Substitutions in a minibinder against a UbiC transcription regulator-associated domain

Target sequence: MKAQGLEVETKLILKEIIEPDEEITAALKLTKPVRALKIQRLRIVKGEPMALQTAFMPANLCENLMKEDLESQSLNRLFQEQCNIRLSRSEIWIEAPIISKKEKKLLGNPRVPLFLAVVGVTFDQDDKPVRFSRGIFRGDRVRLKISDSSVFELDYSSLLG

Starting binder, 86 residues: MIEIKLKENGEVEVKADFDDDDDGATIEIKSAKIYIKDGKPIVPIVIKANYNFDFDDYSPSMIKLLRLGRALLKFAERVKDKLKYE

Computed backbone of the complex, before any changes:
Amino acid sequence: MKAQGLEVETKLILKEIIEPDEEITAALKLTKPVRALKIQRLRIVKGEPMALQTAFMPANLCENLMKEDLESQSLNRLFQEQCNIRLSRSEIWIEAPIISKKEKKLLGNPRVPLFLAVVGVTFDQDDKPVRFSRGIFRGDRVRLKISDSSVFELDYSSLLG
Amino acid sequence: MIEIKLKENGEVEVKADFDDDDDGATIEIKSAKIYIKDGKPIVPIVIKANYNFDFDDYSPSMIKLLRLGRALLKFAERVKDKLKYE
Repeated sequence: MKAQGLEVETKLILKEIIEPDEEITAALKLTKPVRALKIQRLRIVKGEPMALQTAFMPANLCENLMKEDLESQSLNRLFQEQCNIRLSRSEIWIEAPIISKKEKKLLGNPRVPLFLAVVGVTFDQDDKPVRFSRGIFRGDRVRLKISDSSVFELDYSSLLG
Repeated sequence: MIEIKLKENGEVEVKADFDDDDDGATIEIKSAKIYIKDGKPIVPIVIKANYNFDFDDYSPSMIKLLRLGRALLKFAERVKDKLKYE
């Protein structure tokens, strides 16, 4: 986790089994009883909160997850190593979110309230949804390089599909 | 490097190389689109990645995905009038 000198401290905010809302229920194709494990983690870099990442999964997907150290382990590693779940793909969408006052406070009440959301569903090898995730990131800390801007100018032309 | 091209049906061709040296992650963009919902750009993306990439993690590879996402949102704002359907 330090390949680019990035040191990330993680704080577990929440780990609980809940009855999720309709969006999450539909995304995970949950059936009765509708229950999901909710995990929320705050990522801190050099004392600054940078990301609030919330994941939902079927409550009965893997018993071992409740016992694991969620502050030091990735969910993908845990899925593979503790649950024997093979992941295949994710469908995500990226947006400028509306965030709650609680979320803004957890993210340090930044002076420039610019946030990005990455929301998505991760599927196993049988194309079953196993995780719904919503990450809220400080957009003021996500820098665009000049080359990224130049690529935008080059890419306005359409290509035949 | 990130290359983004708008196609006629609102689909977006994205070529983005996520070098895997940083954390052992590999990320392949399978498809990407942009569209407008309630006046806001939305960017759906289908990715395939190895187990070392987890978008529930805050890693160098995740930061690269966030850079792509910010670039795509900026691109979508620039072209949103071409995406609207009357």

The target is a UbiC transcription regulator-associated domain-containing protein from unclassified Syntrophobacterales, possibly just one domain of it. All structures and binding effects described here are computed, not measured.

The binder's fourth strand pairs with the target strand running from S90 to I94. The following binder loop, Y51 to Y58, lies across a polar area around target R41, R43, Q53, N76 and R131 and reaches a hydrophobic patch at target V45, M50 and F137. The binder's helix continues past target V118 and V142, while its first strand lies near the target's C-terminal stretch.

Trial 1. Y51Q+R78W, in the binder's loop and helix, makes the modelled interaction weaker than that of the starting design. Y51 rests against target Q80, whereas Q51 makes backbone hydrogen bonds with target S88. W78 loses the arginine's faint contact with target E153 and Y156. The strand pairing slips, with binder I47 replacing I45 opposite target I92 and binder V43 losing its bond to target I94. This altered register may be the cost.

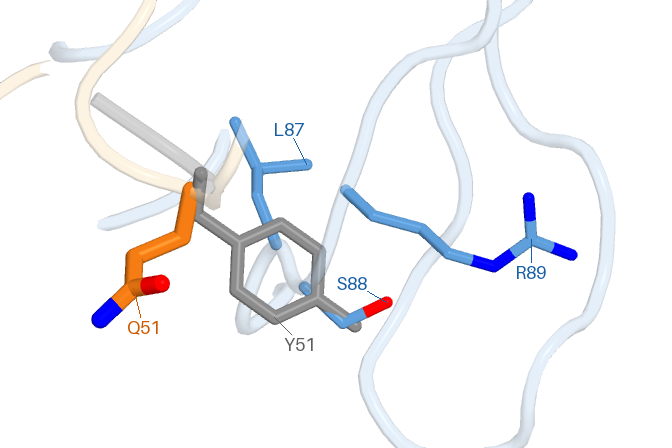
Y51Q near target L87, S88 and R89, with the old binder laid onto the new pose, the old side chain gray, the new one orange and target residues blue. Each close-up shows one of several predicted models, with close polar atoms joined by dashes; the description keeps to bonds found in a majority of the models.

Trial 2. With M62E+R67W, both in the helix, predicted affinity is far lower. In the starting design, M62 lies against target V118 and F137, and R67 forms a salt bridge with target D148, though it also sits near the like-charged target K145. The variant cannot be placed reliably, so its contacts are unknown. Putting a carboxylate where methionine meets a hydrophobic surface is a plausible cause, but the salt bridge is removed too.

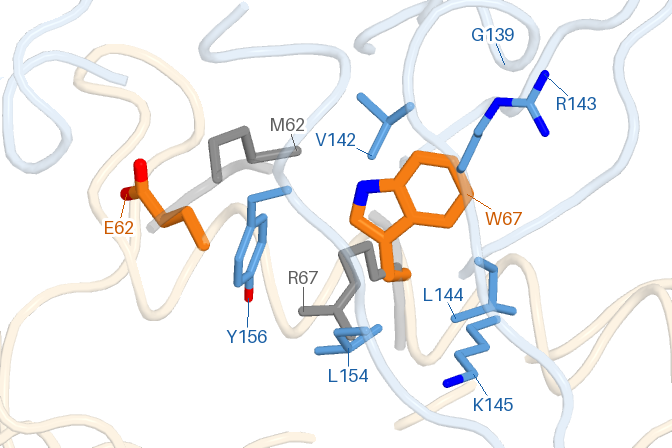
M62E+R67W, with target G139, V142, R143, L144, K145, L154 and Y156.

Trial 3. E3R+R70M, in the first strand and helix, is expected to give a much weaker binder. E3 only grazes target V151, and R3 gains a salt bridge with target E153. R70 hydrogen-bonds to the backbone of target G139 and V142, which a methionine side chain cannot do, and M70 instead touches target L114, L116 and G139. The binder moves, and I47 loses its backbone bond to target S90. The new contacts apparently do not make up for those lost.

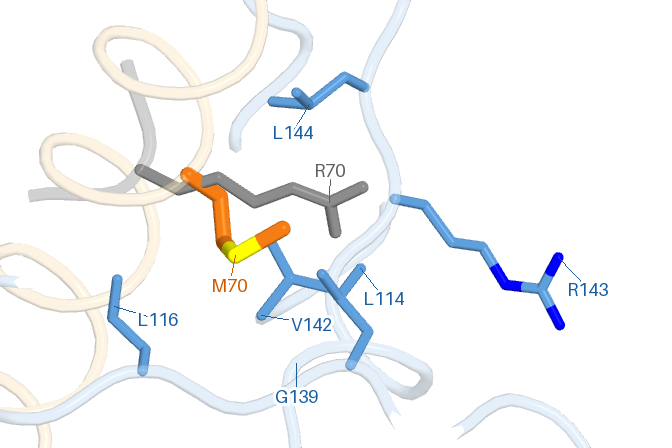
R70M, with target L114, L116, G139, V142, R143 and L144.

Trial 4. The helix substitutions K64N+L65Y are predicted to destabilize the complex greatly. Neither residue at 64 keeps contact with the target. L65 sits against target I92, while the larger Y65 only brushes target I92 and I94. The binder shifts, and V43 and I45 lose their backbone bonds to the target, suggesting that tyrosine fits poorly beside the paired strands.

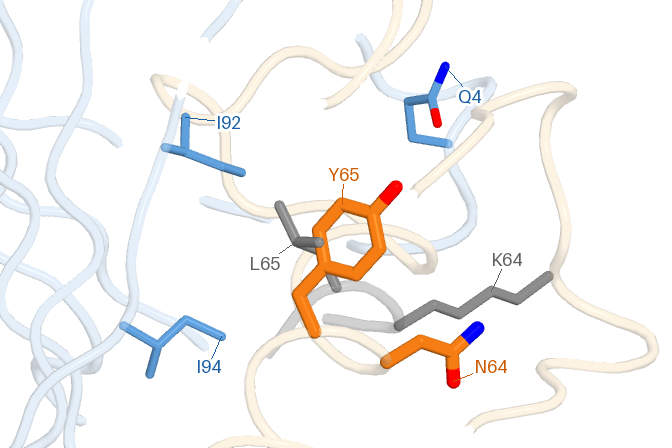
K64N+L65Y, with target Q4, I92 and I94.

Trial 5. K5Y+P60N, in the first strand and at the start of the helix, scores below the starting design in the prediction. K5 touches target D155, while Y5 hardly reaches target F152. P60 lies against target Q4 and L6, whereas N60 touches target A3 and hydrogen-bonds to the backbone of target Q4. Binder Y58 also loses target V8, so the polar gain may not repay the lost hydrophobic contact.

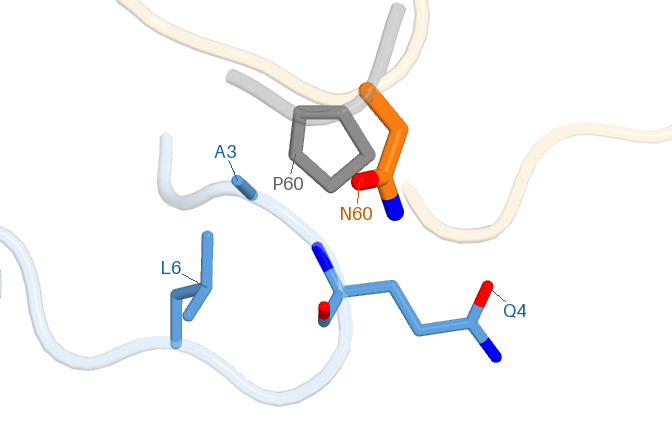
P60N, with target A3, Q4 and L6.

Trial 6. I4F+D56F, in the first strand and loop, sharply lowers predicted affinity. I4 has only marginal contact with target V151, F152 and D155. D56 forms a salt bridge with target R131 and a hydrogen bond with target S133, while its backbone bonds to target R41, R43 and Q53. No dependable placement emerges for the variant. A bulky, uncharged ring in this arginine-rich pocket is the likelier problem, although I4F is not tested separately.

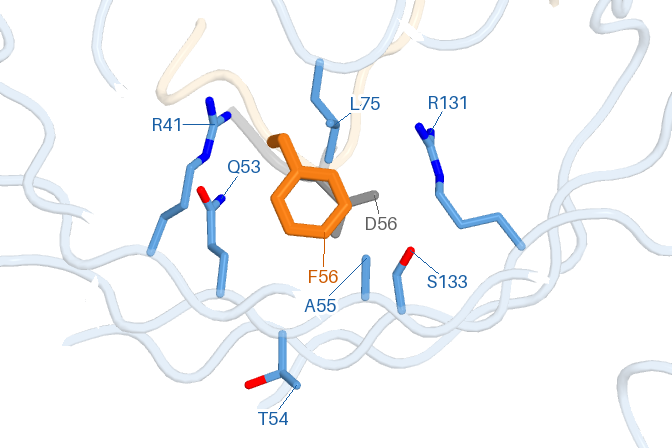
D56F, with target R41, Q53, T54, A55, L75, R131 and S133.

Trial 7. Under L6A+F53Y, in the first strand and loop, the modelled interaction gets much weaker. Binder L6 skims target D155, S158 and L159, and A6 skims target E153. Both residues at 53 make a backbone bond to target N76. These local changes explain little, but binder I45 loses its pairing with target I92, and binder I42 leaves target W93. Shortening the leucine might disturb the binder's own core.

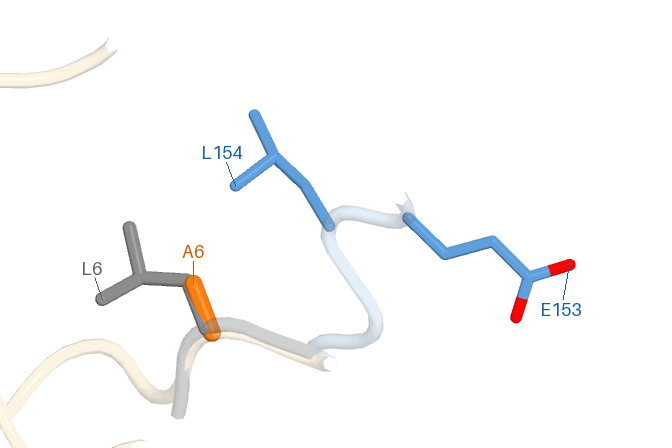
L6A near target E153 and L154, with the old binder laid onto the new pose.

Trial 8. V43A+P44H, in the fourth strand, is expected to make a much stronger binder. A43 keeps the valine's backbone bond to target I94. P44 has only glancing contact with target I92 and W93, whereas H44 settles against the W93 ring. Histidine offers a flat surface for that contact and restores the backbone NH that proline lacks, which may favor a regular strand. Binder I45 and L65 lose some hydrophobic contact even so. The credit belongs to the pair, which is carried forward in the best design so far.

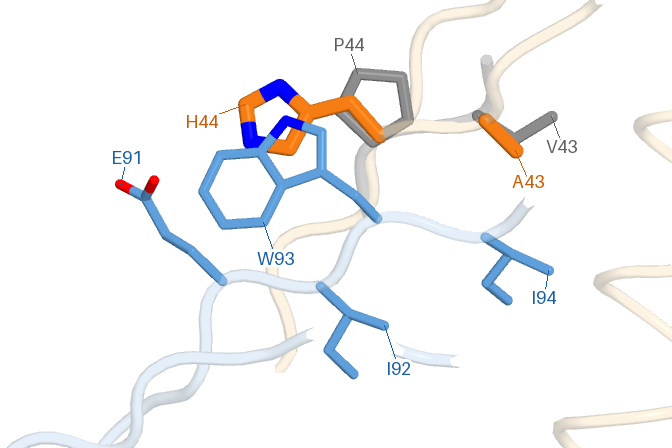
V43A+P44H, with target E91, I92, W93 and I94.

Trial 9. Y58K+R78L, in the loop and helix, scores far below the best design so far in the prediction. Y58 nestles among target R43, V45, M50, A51 and F137, while K58 makes only slight contact with target V45, M50 and F137. L78 loses the arginine's marginal contact with target F152. Neighboring binder D57 and P60 also lose contacts. A flexible, positive side chain probably suits this largely hydrophobic patch beside an arginine poorly.

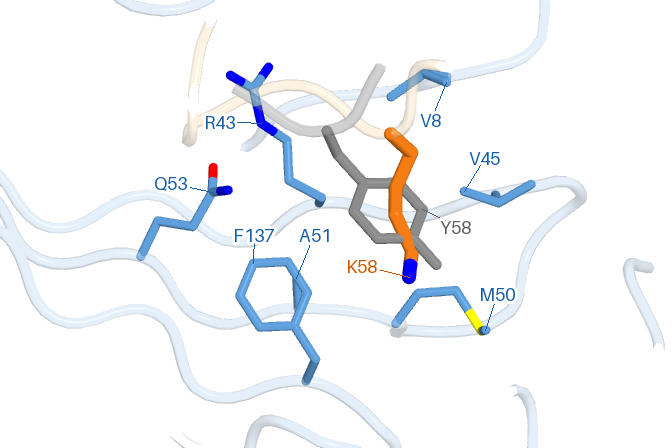
Y58K, with target V8, R43, V45, M50, A51, Q53 and F137.

Trial 10. Predicted affinity is far lower with the loop substitutions D23A+Y58I. Position 23 stays clear of the target before and after. I58 touches target V8, R43 and A51 but misses target V45, M50 and F137, which tyrosine reaches. Together with trial 9, this suggests that hydrophobicity alone is insufficient and that the patch favors the reach and flat face of an aromatic ring.

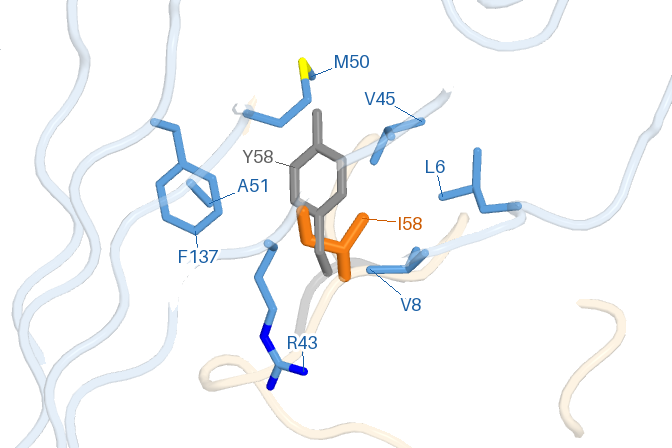
Y58I, with target L6, V8, R43, V45, M50, A51 and F137.

Trial 11. A43S+R78F, in the fourth strand and helix, is predicted to destabilize the complex relative to the best design so far. S43 retains the backbone bond to target I94. F78 lies against target L154, Y156 and L159, where arginine only grazes target F152. Binder D22 loses target Q4, and binder R67 loses target V142. The contacts give no clear explanation, though serine may be too polar for a position otherwise tried with valine and alanine.

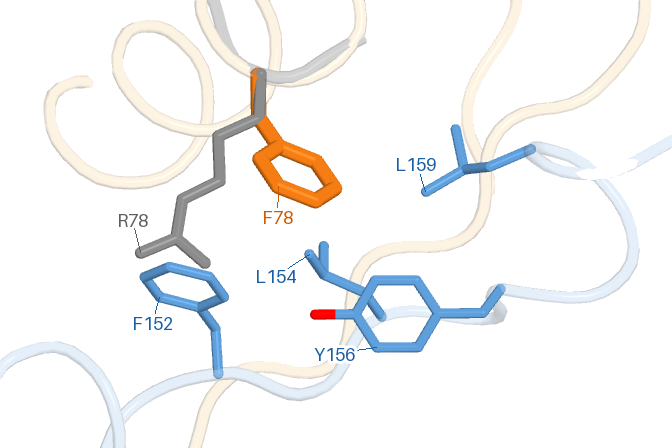
R78F, with target F152, L154, Y156 and L159.

Trial 12. I47S+A71Q, also in the fourth strand and helix, weakens the modelled interaction. S47 keeps the backbone bond to target S90 but gives up the isoleucine's side-chain contact with target S90 and I92. A71 scarcely meets target F152, while Q71 touches target L144 and hydrogen-bonds to the backbone of target D148. Losing a hydrophobic, strand-favoring residue may outweigh that addition.

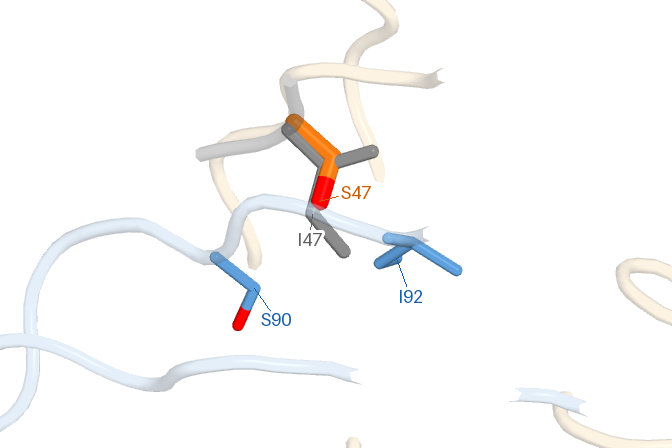
I47S, with target S90 and I92.

Trial 13. With H44Q+R67E, in the fourth strand and helix, the design is expected to be a weaker binder. Q44 still lies against target W93, though without a ring. R67 touches target V142 in the best design so far, whereas E67 touches target L154, and binder L66 also loses target V142. Either the missing ring or the looser helix contact could be responsible.

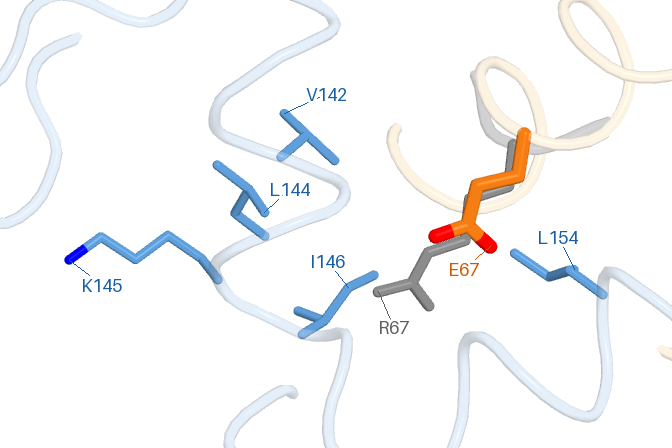
R67E, with target V142, L144, K145, I146 and L154.

Trial 14. D54Q+R70S, in the loop and helix, lowers predicted affinity. D54 forms a salt bridge with target R131 and hydrogen-bonds to target S74 and the backbone of target L75 and N76. Neutral Q54 keeps only contact with target N76, although binder D57 picks up a bond to target S74. R70 touches the target only lightly in the best design so far, and S70 does even less, so the loss of the aspartate's network is the more likely cause.

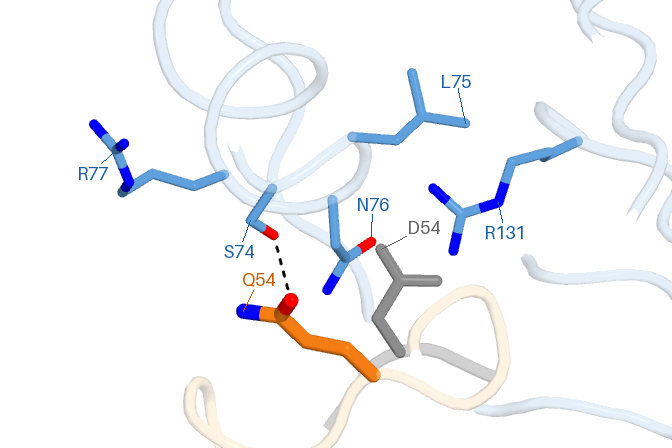
D54Q, with target S74, L75, N76, R77 and R131.

Trial 15. D54W+R70T, at the same positions, scores below the best design so far in the prediction. W54 spreads over target N76, L87 and T122, and T70 gains contact with target L144, but the aspartate's salt bridge and hydrogen bonds are gone. Both replacements at 54 are consistent with a preference for a short acidic side chain, although each comes with a change at 70.

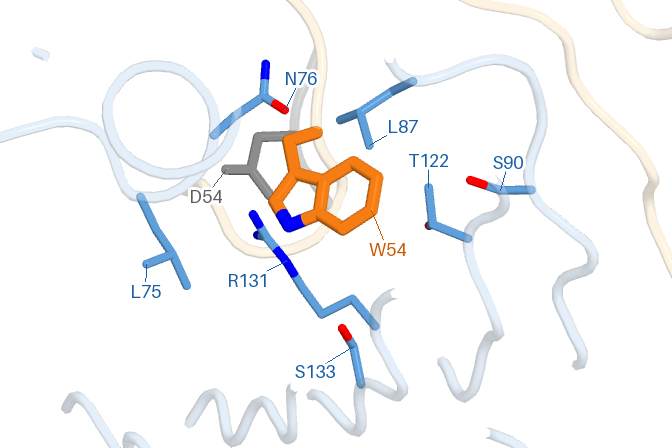
D54W, with target L75, N76, L87, S90, T122, R131 and S133.

Trial 16. I45L+A49N, both in the fourth strand, makes the modelled interaction stronger. L45 keeps the backbone bond to target I92 and adds side-chain contact with it. A49 grazes target S88, and N49 grazes target N76 and S90. Binder H44 now touches target E91 and binder L65 regains target I92, while binder I47, D56 and L66 lose some contact. Leucine's different branching may fit better against target I92, but its effect is not isolated. Both substitutions are kept.

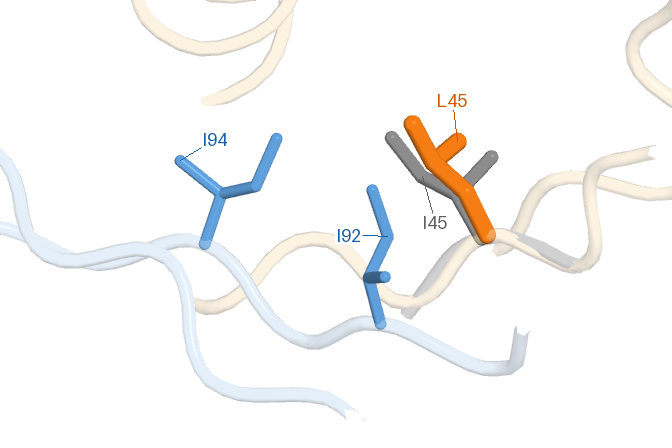
I45L, with target I92 and I94.

The best design overall carries V43A+P44H+I45L+A49N. Its interface is predicted with confidence, and it is expected to be a much stronger binder than the starting design.

Final binder: MIEIKLKENGEVEVKADFDDDDDGATIEIKSAKIYIKDGKPIAHLVIKNNYNFDFDDYSPSMIKLLRLGRALLKFAERVKDKLKYE

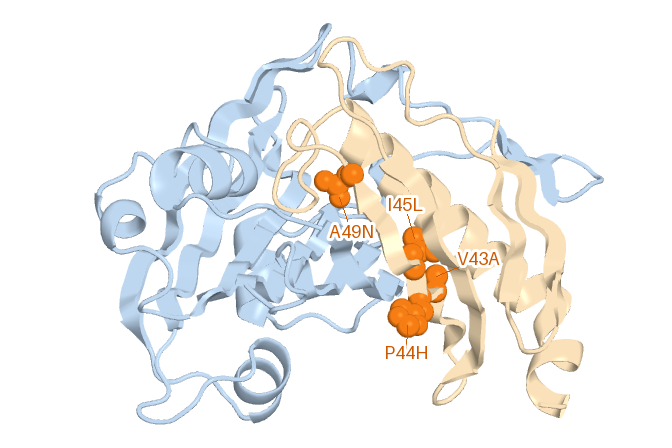
The whole final complex, with the target pale blue, the binder pale orange and the side chains that differ from the start as orange spheres.

The predictions favor a binder that pairs its backbone with target I94, I92 and S90 through positions 43, 45 and 47. The best combination has alanine at 43, histidine at 44 against target E91 and W93, and hydrophobic side chains at 45 and 47, with asparagine at 49. In the loop, they favor aspartates at 54 and 56 facing target R131, and tyrosine at 58 on the patch formed by target V45, M50 and F137. Binder F55, against target I92, and D57, paired with target R43, also contribute contacts but are never varied. In the helix, M62 and L65 supply hydrophobic contact, and R70 bonds to the target backbone.

Because every trial changes two residues, these preferences are inferences. The predictions argue against neutralizing either aspartate at 54 or 56, removing the ring at 58, placing a charge at 62 or a bulky ring at 65, and gaining peripheral contacts at the expense of the strand pairing.